The target is the copper homeostasis protein cutC homolog.

Target sequence: MEVCVDSVQSAINAQAGGASRVELCSNLMEGGTTPSIGLLRVIKSQITIPVFVMIRSRGGDFCYNDLEMEVMKEDLLALKRAGADGFVFGVLTQDGEVNAAACQSLLDIARPCPVTFHRGNNIII

Starting antibody, heavy chain (HC) and light chain (LC): VH: EVQLVESGGGVVQPGGSLRLSCAASGFTFDDYRMHWVRQAPGKGLEWVSVINGDPDYKYYADSVKGRFSISRDDSKNSLYLQMNSLRTEDTALYYCAKLTDSAIVDDDDYIDGLDVWGQGTTVTVSS VL: QSVLTQPPSASGTPGQRVTISCSGSSSKILGSYVNWYQQLPGTAPKLLIYSNNRRASGVPDRFSGSKSGTSASLAISGLQSEDEADYYCAARGPGNRWVFGGGTKLTVL

This is the structural model for those sequences.
């Protein structure tokens, strides 16, 4: 049972309500973007269930340009090193297909952390 | 092969200091959180400390906080534990351990556990 | 903080099924995934079960884990003499720390 959260209190409530892990983002009401390291750090101090971090440089589609991809890579590395338990992301081509090369570049940085691809059944708003 | 080798244990008097080392090989050391776990003679396992890939993120068991300092030198693939103000209850076999590699997880589970352990180094604190 | 409680000992005869329990004093600790470690005499601990019920590589299928509410269990079916060891449950604490149970010494009679 996974719960999407964008605040410290929501993460605490999710665990108290029986969640087995949380998916952390910022601006969940806007579809969710990459959260701050500060938010991750405080949440990890308060809950014991795993915290998977969304890597998403902006709202909108999942077709990121090179600079947006650079932001995502830098954020992923920083959040991994700060103690994230795993990550959530997805990258698409303009045709709506999975961008395998871009996803692989993020996976390479995420190692050894587990990754959940961004899918409808993993988004709870 | 993935290997962790602890060293630096010994016999010290209460109030003394020791520095433990853990030499890592066979994996990309920079990528992993590293842990110290100890086991007093005839007793169970006690988690002692963790250091993340970013070494500014360090955590300690309450029993050692303020006395022990964990550090890492990624250029030497090495983990350290500086132990100060040692007490007799710190007498134990000290292990270093690393987190499991993980696979892509859809909904069910993720791998989280200490899957590689060293053989430990013995610290004895006695008068 | 929350403590993981295990019986200090368990025993069985070869071929029997033995269950080792693990309970938390707080639902916060056992609200997360539970691991089990096996420690054979004179050796380092070995990850046996992760994520409540998944066997680590090379672990025979006679070892199984389960979790219900604030309680977790390790079951060993078809007990063998080489299963004589100490067994520890473990769970995540706040931050990136681990919490271990007190351990259970399993004796094979």
């Amino acid at each position: 049972m996974e719960v999407c959260v964008d605040s410290v209190q929501s993460a605490i409530n999710a665990q108290a309500g029986g969640a087995s892990r949380v998916e952390l983002c910022s601006n969940l009401m806007e579809g969710g973007t990459t959260p701050s390291i500060g938010l991750l750090r405080v949440i990890k101090s308060q809950i014991t269930i795993p915290v998977f971090v969304m890597i998403r440089s902006r709202g909108g589609d999942f077709c990121y340009n090179d600079l947006e991809m650079e932001v995502m890579k830098e954020d992923l590395l920083a959040l991994k090193r700060a103690g994230a338990d795993g990550f959530v992301f997805g990258v698409l081509t303009q045709d709506g297909e999975v961008n395998a090369a871009a996803c692989q570049s993020l996976l390479d940085i995420a190692r050894p952390c587990p990754v959940t691809f961004h899918r409808g059944n993993n988004i709870i708003i | 092969e993935v290997q962790l080798v602890e060293s630096g244990g010994g016999v010290v008097q209460p109030g003394g200091s020791l520095r433990l080392s853990c030499a890592a090989s066979g994996f990309t050391f920079d990528d992993y959180r590293m842990h110290w776990v100890r086991q007093a003679p005839g007793k169970g396992l006690e988690w002692v400390s963790v250091i993340n890939g970013d070494p500014d993120y360090k955590y300690y068991a309450d029993s050692v906080k303020g006395r022990f300092s964990i550090s890492r030198d990624d250029s030497k693939n090495s983990l350290y534990l500086q132990m100060n103000s040692l007490r007799t209850e710190d007498t134990a076999l000290y292990y270093c351990a690393k987190l499991t590699d993980s696979a892509i997880v859809d909904d069910d589970d993720y791998i989280d556990g200490l899957d590689v352990w060293g053989q430990g180094t013995t610290v004895t604190v006695s008068s | 903080q929350s403590v993981l409680t295990q019986p200090p000992s368990a025993s069985g005869t070869p071929g029997q099924r033995v269950t080792i329990s693990c309970s938390g004093s707080s639902s916060k600790i056992l609200g997360s995934y539970v691991n089990w470690y096996q420690q054979l005499p004179g050796t380092a601990p070995k990850l046996l079960i992760y994520s409540n019920n998944r066997r680590a590589s090379g672990v025979p299928d006679r070892f199984s884990g389960s979790k219900s509410g604030t309680s977790a269990s390790l079951a060993i079916s078809g007990l063998q003499s080489e299963d004589e060891a100490d067994y520890y449950c473990a769970a995540r604490g706040p931050g990136n720390r681990w919490v271990f149970g007190g351990g259970t010494k399993l004796t094979v009679l």

Every structure and every binding outcome here is computed, not measured. Residues are numbered sequentially along each chain.

## HC D30N / LC G95K

Against the parent, which is still the starting antibody, HC D30N/LC G95K likely ties on binding. HC D30, in CDR-H1, makes only a slight contact with target R81, and N30 makes no steady one. LC G95, in CDR-L3, shares a backbone-to-backbone hydrogen bond with target K44; K95 keeps it and adds packing against target S45. Elsewhere, the side chain of HC R33 loses its hydrogen bond to the backbone of target G83. A second lysine near K44 may offset the new packing through like charge, though the pairing leaves each substitution's share unknown. The parent stays.

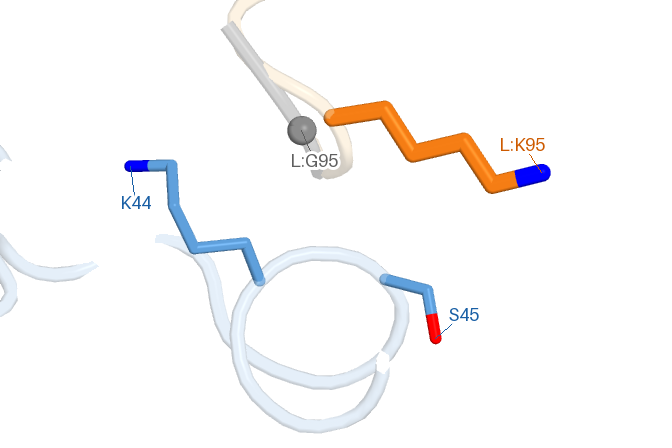
LC G95K beside target K44 and S45, with the old side chain in gray, the new one in orange and the target's residues in blue. Only one of the repeated predictions is pictured each time, with dashes for its possible hydrogen bonds; the text counts only contacts that most of the models share.

## HC D101I

Once HC D101I is made, the binder is predicted to grip the target about as tightly as the parent does. D101, in CDR-H3, forms a salt bridge with target R111. I101 cannot, and instead packs against target D85 and P114. HC A103 also gains packing on P114, while HC S102 loses its packing there and a backbone hydrogen bond with target P112. LC K28 no longer packs on target T48. Apolar contact plausibly compensates for the lost charge pair. The parent is unchanged.

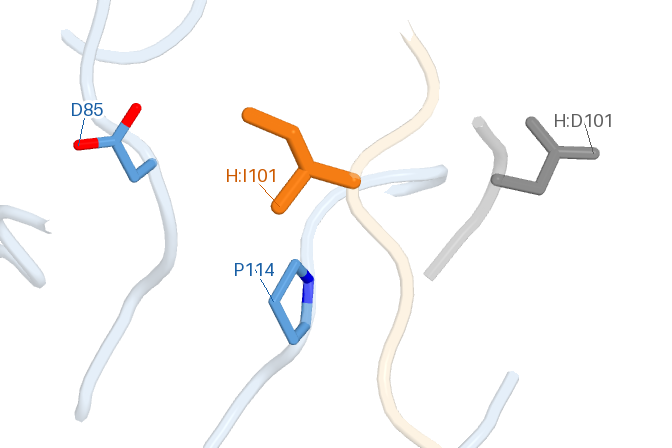
HC D101I near target D85 and P114, with the old binder laid onto the new pose.

## HC D54E

If the binder undergoes HC D54E, its complex with the target is expected to form far less readily. D54, in CDR-H2, packs on target R81 and shares a backbone-to-backbone hydrogen bond with it. For E54 the model offers no placement reliable enough to read contacts from. Since both residues are acidic, charge alone does not account for the drop; the extra length of glutamate may be what this spot cannot accommodate. The substitution is not carried forward.

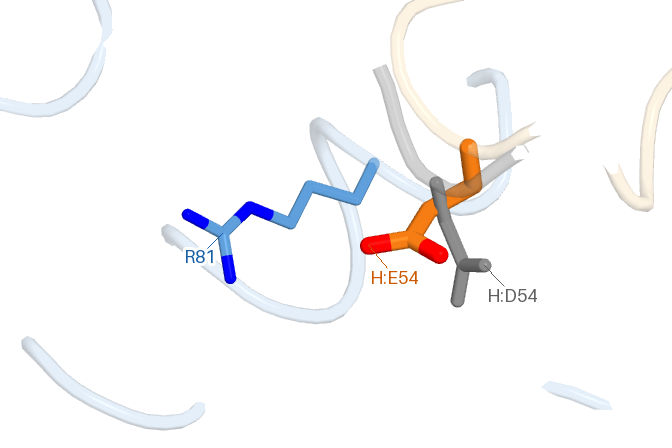
HC D54E beside target R81.

## HC R33F

Against the parent, the HC R33F variant is predicted to lose on affinity. R33, in CDR-H1, forms a salt bridge with target D85 and a side-chain hydrogen bond to the backbone of G83, despite sitting near the like-charged K44. F33 only packs on G83. HC Y57 gains packing on G83 and LC N96 a hydrogen bond to D85, but HC N52, G53 and D54 lose hydrogen bonds to target A82 and R81. The likely reason is that an uncharged ring cannot answer the negative charge of D85. The parent stays.

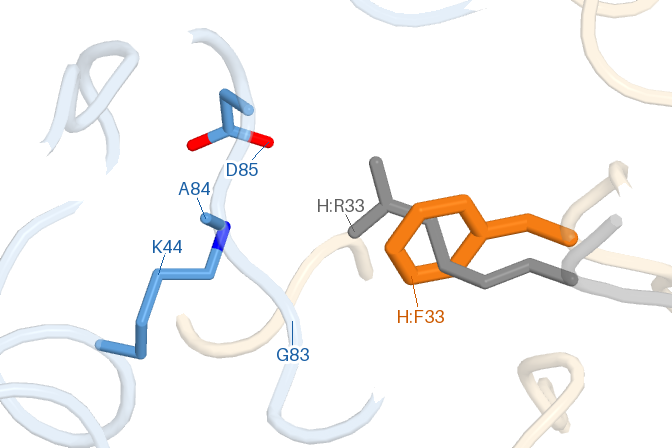
HC R33F among target K44, G83, A84 and D85.

## HC V105I

Once HC V105I is introduced, the binder becomes, by prediction, neither a tighter nor a weaker one. V105, in CDR-H3, shares a backbone-to-backbone hydrogen bond with target V115. In the variant that bond is absent, and I105 makes only marginal contact with target I124. The contacts alone would suggest a loss, so they do not explain the tie. The parent remains in place.

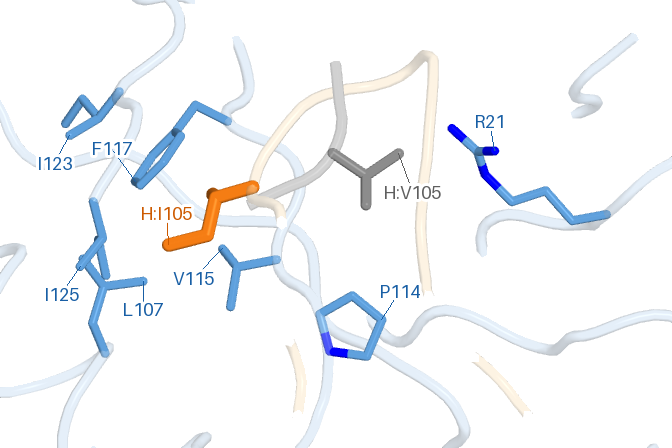
HC V105I with target R21, L107, P114, V115, F117, I123 and I125.

## LC G95N

The thing to know about LC G95N is that it is predicted to strengthen the interaction with the target. At this CDR-L3 position, N95 keeps glycine's backbone-to-backbone hydrogen bond with target K44. Its side chain adds a hydrogen bond to the backbone of target S45 and packs on that residue. The one listed loss is LC K28's packing on target T48. A small, polar, uncharged side chain seems to suit this spot, adding contact without placing another positive charge near K44. This variant becomes the parent.

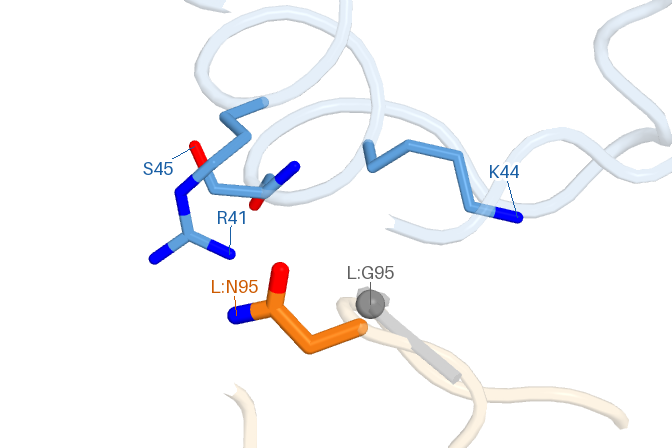
LC G95N beside target R41, K44 and S45.

## HC V105N

Against the new parent, HC V105N likely ties on binding. V105 now packs on target P114 and makes backbone hydrogen bonds to target V115 and T116. N105 keeps little more than a glancing contact with V115. Swapping an apolar side chain for a polar one thus erases several modelled contacts at no predicted cost, which the contacts do not explain. The parent stays.

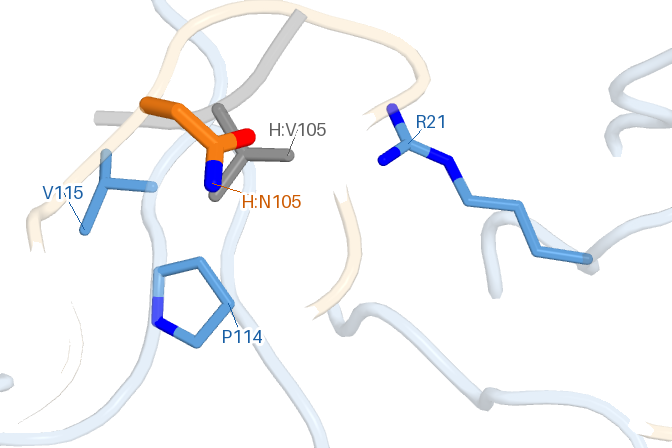
HC V105N near target R21, P114 and V115.

## HC S102G / LC N96D

Once HC S102G/LC N96D is made, the binder is predicted to grip the target more tightly than the parent does. In CDR-H3, S102 packs on target P114 and has a backbone-to-backbone hydrogen bond with P112; G102 only grazes both. In CDR-L3, N96 hydrogen-bonds to target K44, whereas D96 forms a salt bridge with it, though close to the like-charged D85. HC R33 gains packing on G83. HC N52 trades its hydrogen bond to the backbone of A82 for ones to K80 and R81, and HC Y57 stops packing on R41. The new charge pair with K44 is a plausible source of the gain, but this pairing cannot prove it. Both substitutions enter the parent.

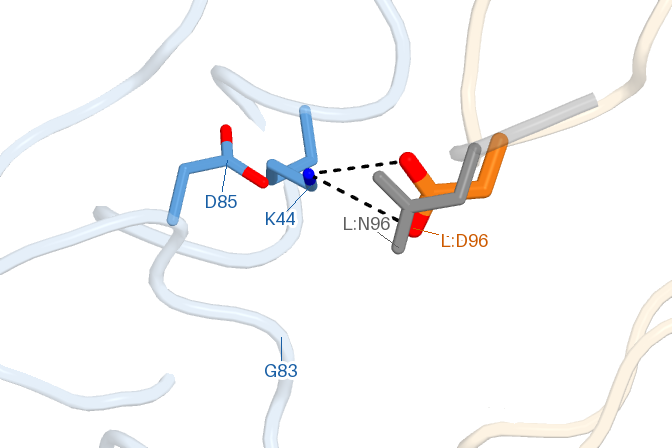
LC N96D with target K44, G83 and D85.

## HC D54S / HC Y110P

If the binder undergoes HC D54S/HC Y110P, its complex with the target is expected to form far less readily. In CDR-H2, D54 has a salt bridge with target R41; S54 has a hydrogen bond there instead, and keeps both the packing and the backbone bond at R81. In CDR-H3, Y110 packs on target P50, F52, D85 and P114 and hydrogen-bonds to the backbone of D85, while P110 retains only the P50 contact. HC I104 also loses its packing on F52 and P114, and HC D108 its backbone hydrogen bond to R21. Losing the large aromatic side chain probably matters, but the two effects are not separated. The parent is kept.

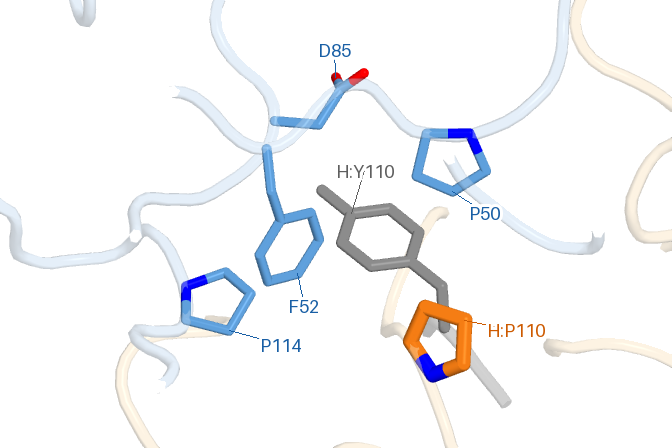
HC Y110P among target P50, F52, D85 and P114.

## HC G53L

Against the parent, the HC G53L variant is predicted to win on affinity. G53, in CDR-H2, has only a faint contact with target R81. L53 packs on both K80 and R81, and HC Y57 regains packing on R41. In exchange, HC N52 loses its packing on R81 and its hydrogen bonds to the backbones of K80 and R81. Leucine's larger apolar surface, set against the carbon chains of the two basic residues, may outweigh those losses. This variant becomes the parent.

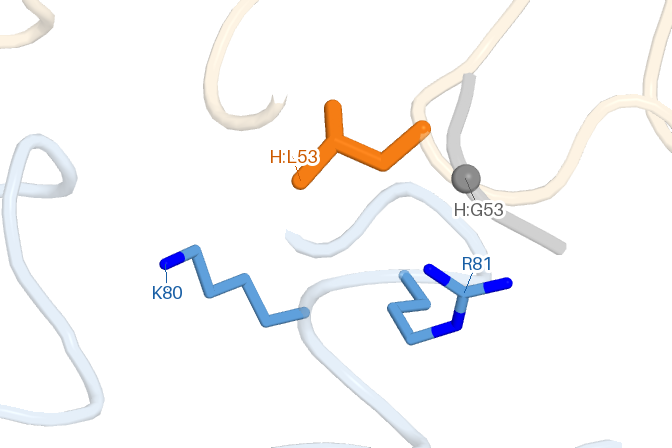
HC G53L beside target K80 and R81.

## LC P94T

Once LC P94T is introduced, the binder becomes, by prediction, neither tighter nor weaker. P94, in CDR-L3, packs on target S45 and T48. T94 packs on S45, Q46 and I47 instead, and the side chain of LC K28 gains a hydrogen bond to the backbone of Q46. One modest set of contacts appears to replace another of similar worth. The parent stays.

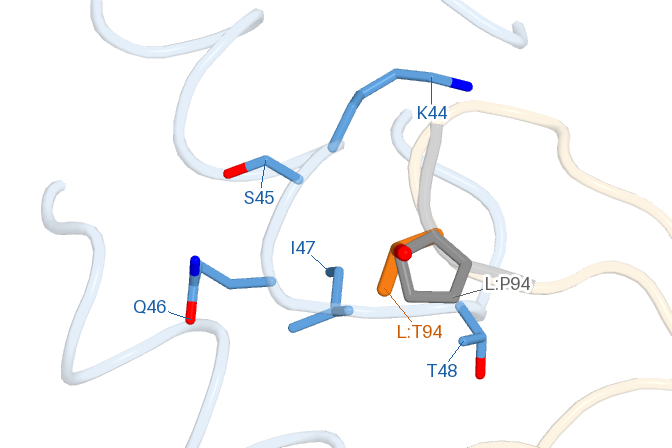
LC P94T with target K44, S45, Q46, I47 and T48.

## HC R33W / HC Y110N

The thing to know about HC R33W/HC Y110N is that it is predicted to weaken the interaction with the target severely. R33 has a salt bridge with target D85, a hydrogen bond to the backbone of A84 and packing on G83; W33 keeps only the packing. Y110 packs on P50, F52 and P114 and hydrogen-bonds to the backbone of D85; N110 keeps only P50 and F52. New CDR-H3 contacts with P112, V115 and F117 do not rescue the variant. Both the missing positive charge and the missing tyrosine may contribute, in unknown proportion. The parent is unchanged.

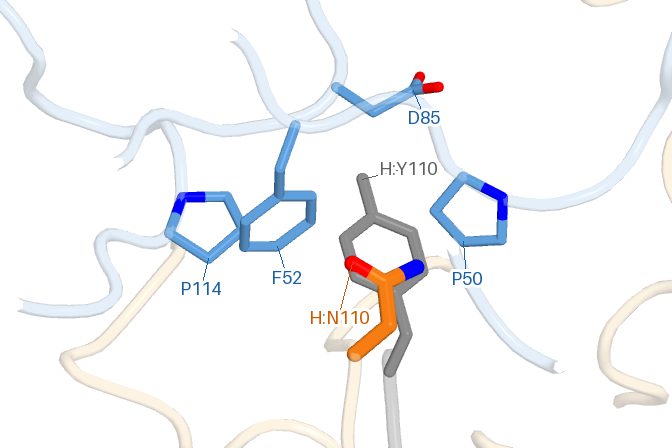
HC Y110N near target P50, F52, D85 and P114.

## HC R33K

Against the parent, HC R33K likely ties on binding. K33 keeps the salt bridge with target D85, and also the nearness to like-charged K44. It gives up R33's packing on G83 and hydrogen bond to the backbone of A84, while LC K28 gains a hydrogen bond to the backbone of Q46. The retained positive charge probably preserves what matters most here. The parent stays.

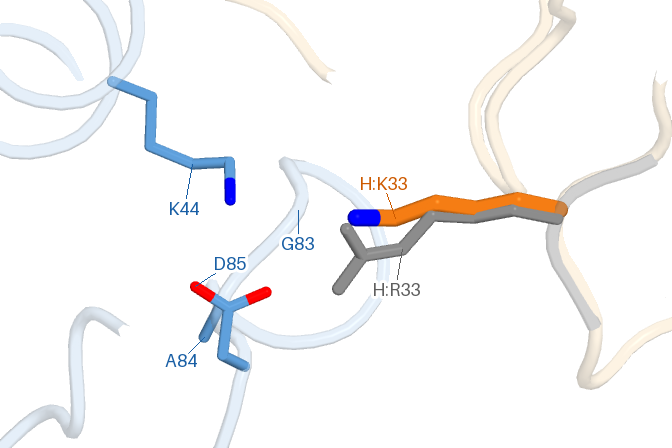
HC R33K among target K44, G83, A84 and D85.

## LC D96N

Once LC D96N is made, the binder is predicted to grip the target more loosely than the parent does. This restores the starting residue: the salt bridge with target K44 becomes a hydrogen bond, and the like-charge proximity to D85 disappears. In CDR-H3, D101 loses packing on P112, I104 loses packing on F52, and Y110 loses its hydrogen bond to the backbone of D85, while G102 gains a backbone bond with P112. The charge pair with K44 appears worth more than relief from D85. The substitution is not kept.

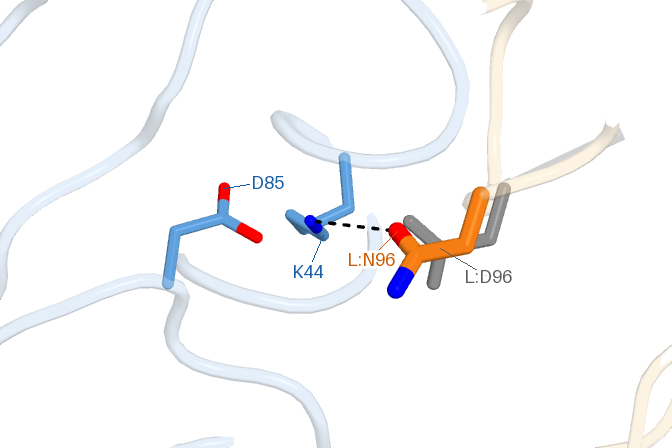
LC D96N beside target K44 and D85.

## The final design

The overall best is the parent left standing, which carries LC G95N, HC S102G, LC N96D and HC G53L. It is predicted to bind far better than the starting antibody.

Final antibody, HC and LC: VH: EVQLVESGGGVVQPGGSLRLSCAASGFTFDDYRMHWVRQAPGKGLEWVSVINLDPDYKYYADSVKGRFSISRDDSKNSLYLQMNSLRTEDTALYYCAKLTDGAIVDDDDYIDGLDVWGQGTTVTVSS VL: QSVLTQPPSASGTPGQRVTISCSGSSSKILGSYVNWYQQLPGTAPKLLIYSNNRRASGVPDRFSGSKSGTSASLAISGLQSEDEADYYCAARGPNDRWVFGGGTKLTVL

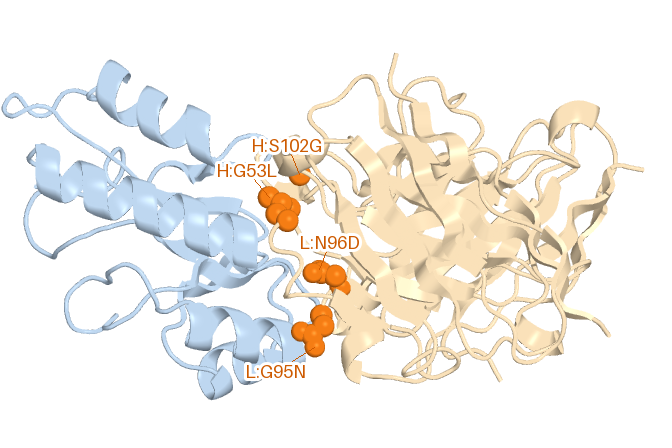
The whole final complex, with the target in pale blue, the binder in pale orange and the side chains that differ from the start as orange spheres.

## What this target wants from a binder

The predictions favor a binder that answers the target's charges. LC 96 should be acidic, to pair with K44: aspartate outperforms asparagine when tested alone. HC 33 should be basic, to pair with D85. Lysine serves about as well as arginine, phenylalanine does worse, and tryptophan appears only in a much weaker double variant.

LC 95 favors asparagine, small and polar, against S45; lysine there, tested alongside another change, brings no gain. HC 53 favors leucine over glycine, against K80 and R81. HC 54 is best left as aspartate, since glutamate is predicted to be very costly; serine was tried only together with the loss of Y110. Keeping tyrosine at HC 110 is prudent, as both variants lacking it fall sharply, though each carries a second change.

HC 101, HC 105 and LC 94 tolerate the substitutions tried, so they offer freedom rather than grip. The value of glycine at HC 102 remains open, because it was never tested alone. Above all, avoid removing the positive charge facing D85 or lengthening the acidic side chain beside R81.